Side-chain replacements in a nanobody against a DUF3168 protein

The surface covered by this nanobody consisted of parts of two helices and their neighbouring loops, rich in alanine, glycine and proline. It belonged to a DUF3168 domain-containing protein from Microbacteriaceae.

Target sequence: MRFADVEAAVIPFIKARAGGVTVSTKVPATRPATFVRAWANGGAAINRVLEDVQVTVDVWAPSQPAASALAATIRTAFLNDLQAAFPLVRGVSEVTRPYSQPDETSERYRATYSLRVRATRT

Starting nanobody: EVQLVESGGGVVQPGGSLRLSCVASRIISRLLFMAWYRQTPGNQRDWLATILVDGSAIYADSVKGRFTVSRDNAKNTVYLQMNSLRPEDTALYYCRDLLRNYWGQGTLVTVSS

Residues are numbered sequentially along each chain, not by an antibody scheme. At the start, the binder's CDR3 loop lay against target R17, CDR2 reached target S63, P65 and A66, and framework residue W47 covered target G19 and G20. All structures and binding outcomes here were computed, and none was measured. Each design was made from, and compared with, the best one so far, called the reference.

1. Replacing L with I at position 99 was predicted to weaken binding greatly. In CDR3, L99 had made a backbone hydrogen bond to target R17 and rested against target A72. Isoleucine branches closer to the backbone and may have disturbed that bond, but the variant had no reliable pose to confirm this.

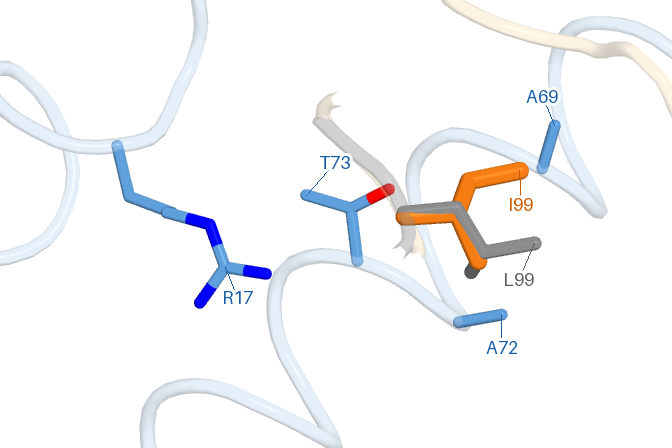
L to I at position 99, overlaid on the reference pose, with the old side chain gray, the new one orange and target residues, including R17 and A72, blue. In every panel, a dashed line is a polar contact in that particular model; only those that persist from model to model count as bonds in the text.

2. This design carried I to S at position 58 and L to I at position 99; predicted binding was sharply diminished. In CDR2, I58 had lain against target V21 and T34, a contact that serine would be less able to fill. The complex could not be modelled with confidence, and I99 alone had already caused a large loss.

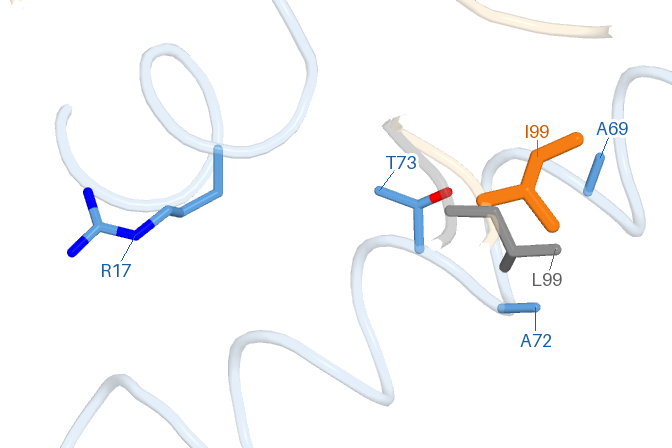
L to I at position 99, near target R17, A69, A72 and T73.

3. With N to Q at position 101, the nanobody was expected to bind about as before. The longer CDR3 amide stayed against target R17 and added a hydrogen bond to its backbone, while binder L98 lost its bond to that residue. These and other shifts may have cancelled out, and the replacement was not kept.

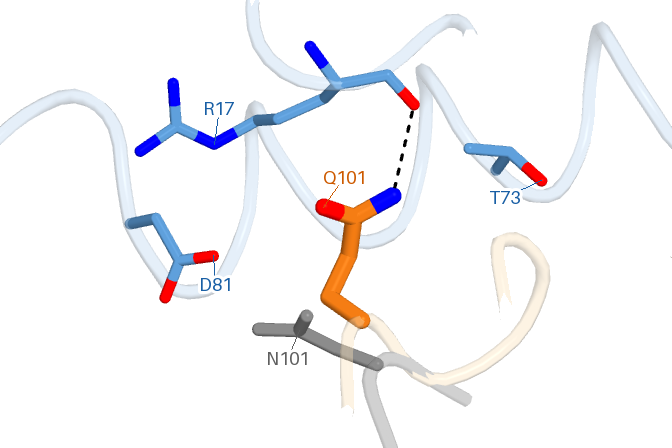
N to Q at position 101, near target R17, T73 and D81.

4. In the model, binding fell steeply after F to S at position 33. This CDR1 ring had covered target L70 and T73 on a helix. No dependable pose emerged, plausibly because a small polar side chain left that patch uncovered.

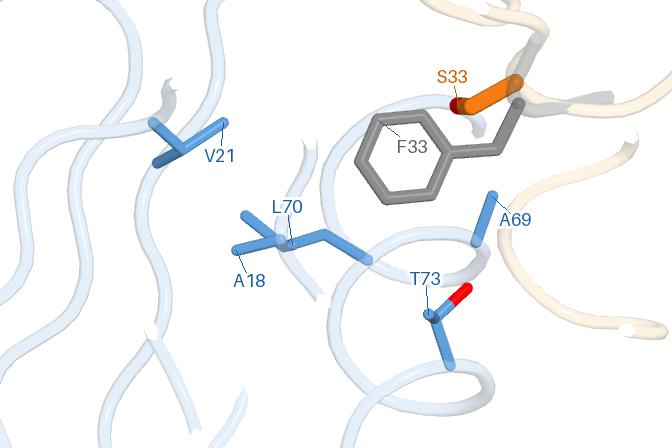
F to S at position 33, overlaid on the reference pose near target L70 and T73.

5. In terms of predicted binding, S to Y at position 56 was an improvement. The CDR2 serine had only grazed target P62, whereas tyrosine lay against both A33 and P62 of the target, and binder I58 gained contact with target G20. Aromatic rings pack well on proline, which probably helped. This design became the reference.

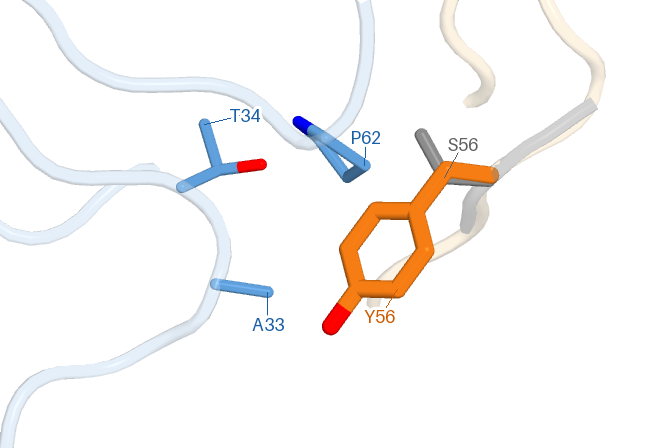
S to Y at position 56, near target A33, T34 and P62.

6. Relative to the reference, L to P at position 32 with L to I at position 98 greatly weakened the modelled association. Binder L32, in CDR1, had scarcely reached target A69, while L98, in CDR3, had touched target G19 and made a backbone hydrogen bond to target R17. Both new residues restrict backbone shape, so either might explain the lack of a credible pose.

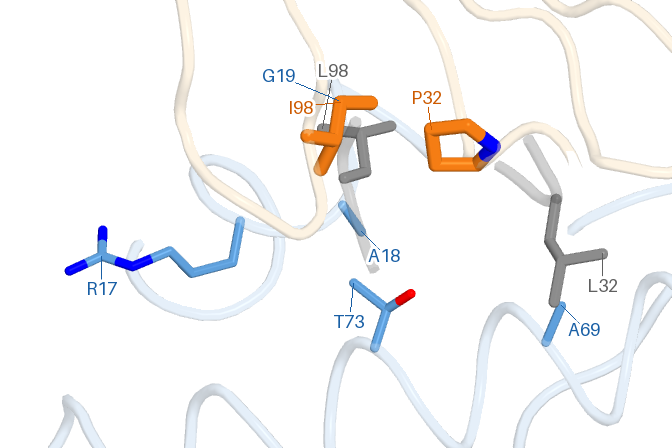
L to P at position 32 and L to I at position 98, near target R17, G19 and A69.

7. The prediction for Y to H at position 56 with R to S at position 100 was essentially unchanged binding. Histidine kept a ring against target P62 and traded contact with target A33 for a hydrogen bond to target T34. In CDR3, either residue at position 100 merely brushed target R17. The reference kept Y56 and R100.

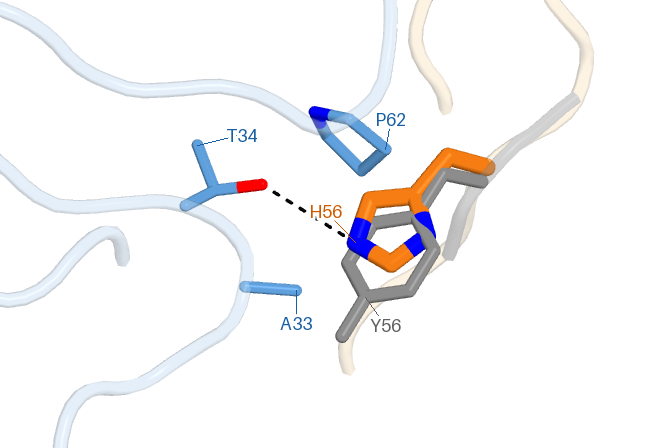
Y to H at position 56, near target A33, T34 and P62.

8. The next design combined R to T at position 96 with N to V at position 101; computed binding was much diminished. In CDR3, R96 had hydrogen-bonded to the backbone of target A16, and N101 had leaned on target R17. Removing the positive charge beside target R17 apparently did not make up for shortening both side chains, although the pose was too uncertain to tell.

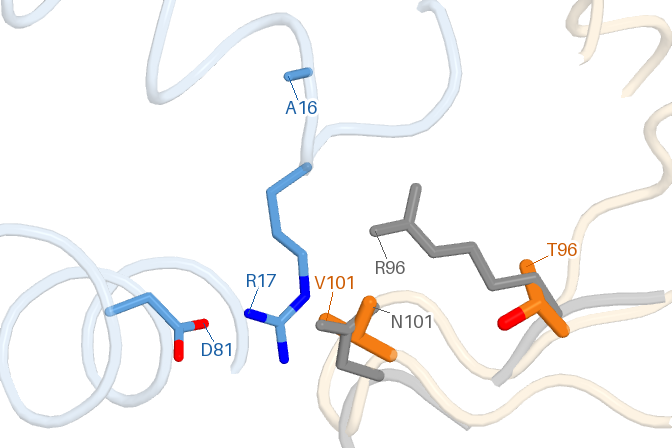
R to T at position 96 and N to V at position 101, overlaid on the reference pose near target A16 and R17.

9. Changing L to E at position 98 was predicted to make the nanobody bind far worse. Glutamate might seem a natural partner for target R17, but binder L98 had bonded to that residue through its backbone while covering target G19. With no reliable pose, one possible explanation was the cost of burying a charge against the glycine loop.

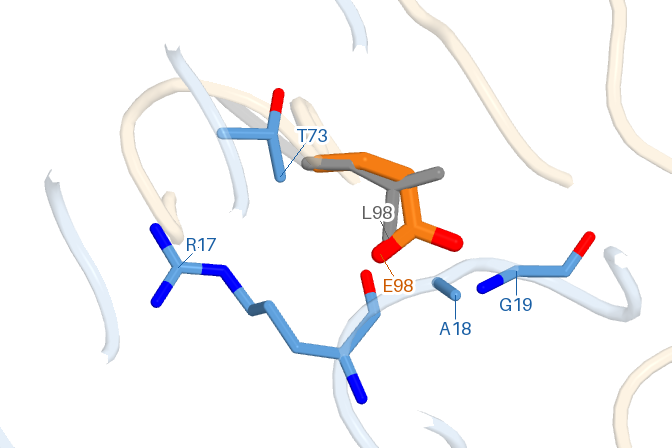
L to E at position 98, overlaid on the reference pose near target R17 and G19.

10. Modelled binding moved downward after D to Y at position 54. The CDR2 aspartate had hydrogen-bonded to target S63, whereas tyrosine lay on target P65 instead. The new packing seemed a poor exchange for the polar bond.

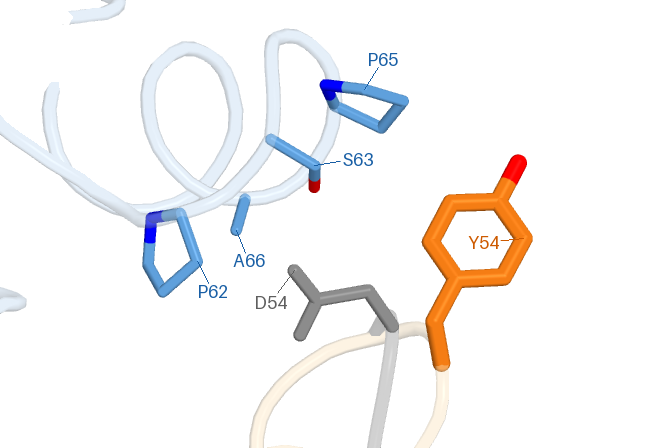
D to Y at position 54, near target S63 and P65.

11. For predicted binding, V to H at position 53 with D to N at position 54 was a large step backward. In CDR2, V53 had fitted against target P65 and A66, beside the bond from D54 to target S63. The variant could not be placed confidently, and either added bulk or lost charge could have been responsible.

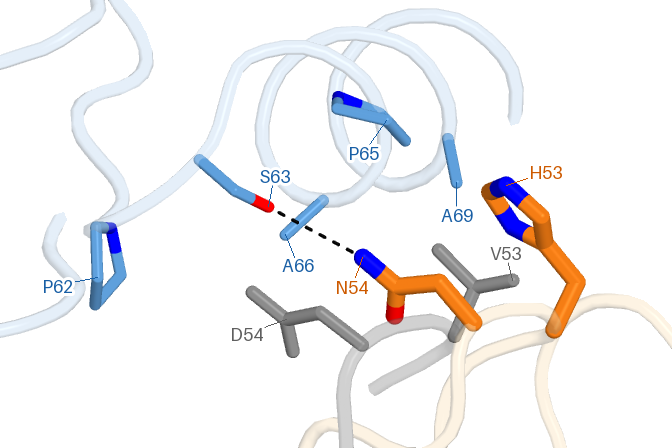
V to H at position 53 and D to N at position 54, near target S63, P65 and A66.

12. Compared with the reference, Y to T at position 56 weakened the computed association. Threonine only skimmed target T34 and P62, and binder I58 lost contact with target G20. Together with the serine and histidine results, this suggested that a ring was needed to span the gap.

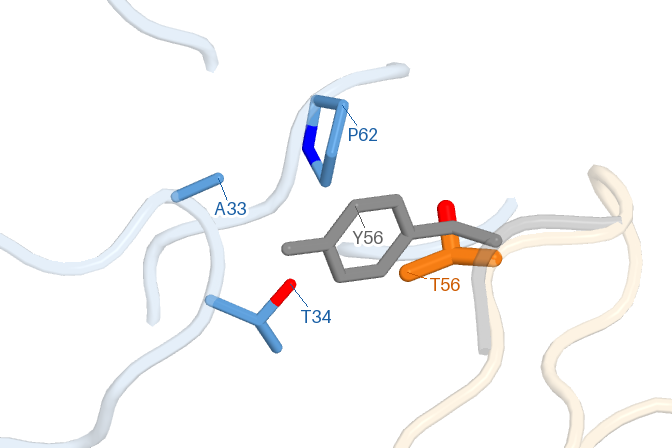
Y to T at position 56, near target A33, T34 and P62.

13. Together, F to A at position 33 and I to R at position 58 were expected to weaken binding severely. The first removed the ring from target L70 and T73, and the second put a charge where isoleucine had met target G20 and V21. No trustworthy pose resulted, and the two effects could not be separated.

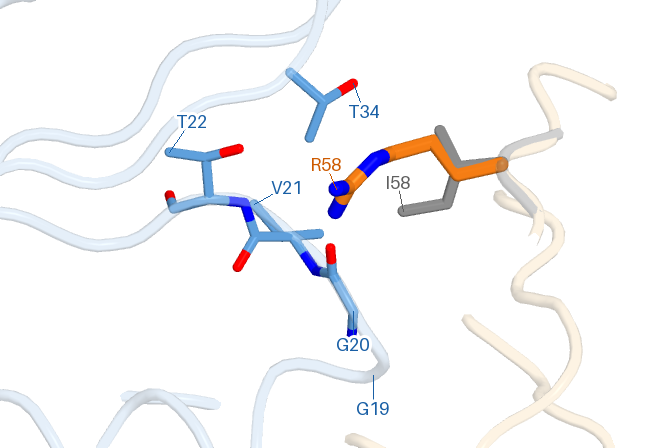
I to R at position 58, overlaid on the reference pose near target G20 and V21.

14. This design paired V to D at position 53 with I to R at position 58; predicted binding was greatly reduced. Both replaced nonpolar side chains, one facing target P65 and A66 and the other target G20 and V21. Charges probably suited these patches poorly, though the pose remained unresolved.

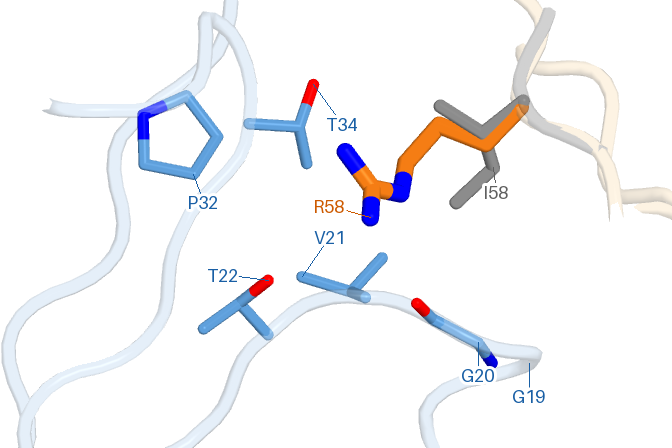
I to R at position 58, overlaid on the reference pose near target G20, V21 and T34.

15. With I to L at position 58, the nanobody was predicted to bind much worse. Isoleucine had nestled against target G20 and V21, while leucine gave no convincing pose. Since the two are alike in size and hydrophobicity, branching appeared to matter, either for this fit or for the binder's own backbone.

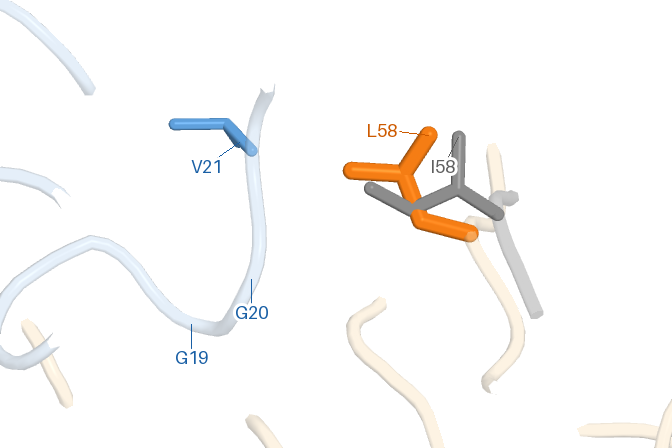
I to L at position 58, near target G19, G20 and V21.

16. According to the model, binding rose after F to N at position 33 with L to F at position 52. Binder N33 made only glancing contact with the helix, but F52 in CDR2 kept leucine's contact with target A66 and also reached target T34. Binder L32 settled on target A69, binder R96 packed against target R17, and binder Y56 shifted from target A33 to T34. The new ring may have compensated for the lost one, but neither replacement was tested alone. This design became the reference.

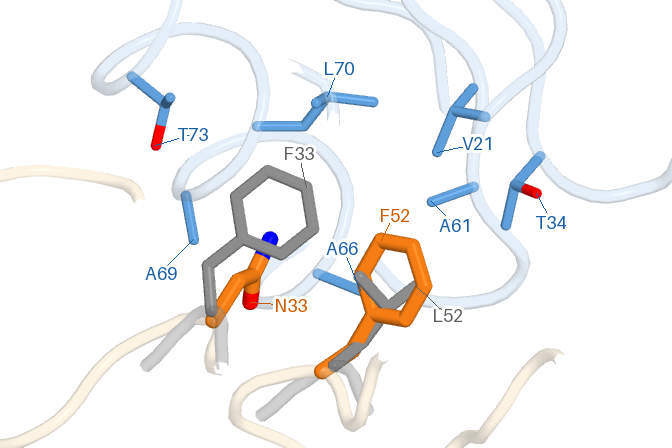
F to N at position 33 and L to F at position 52, near target T34, A66, A69 and L70.

Design 16 was the best overall, carrying F to N at position 33, L to F at position 52 and S to Y at position 56. Its interface was modelled confidently, and its predicted binding was far better than that of the starting nanobody.

Final sequence: EVQLVESGGGVVQPGGSLRLSCVASRIISRLLNMAWYRQTPGNQRDWLATIFVDGYAIYADSVKGRFTVSRDNAKNTVYLQMNSLRPEDTALYYCRDLLRNYWGQGTLVTVSS

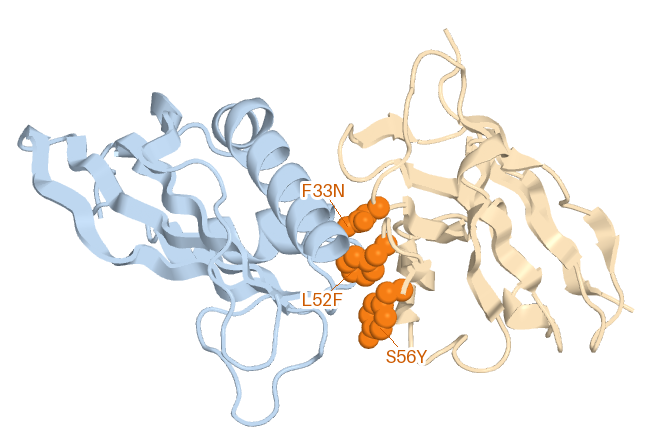
The final complex, with the target pale blue, the binder pale orange and the replaced side chains as orange spheres.

The predictions favored a binder that held the target from A16 to G20 through hydrogen bonds involving backbone atoms and through close packing, supplied by binder W47, T50, R96, L98 and L99, with an amide side chain at position 101. In CDR2 they favored a ring at position 56 against target P62, aspartate at 54 for target S63, and isoleucine at 58 against target V21. Valine at 53 was retained, though it was only varied in pairs. The ring at position 33 was given up without penalty only when asparagine there accompanied phenylalanine at 52. The predictions argued against small side chains at 56, new charges facing the nonpolar patches, and exchanges between leucine and isoleucine at 58 or 99, however conservative they looked.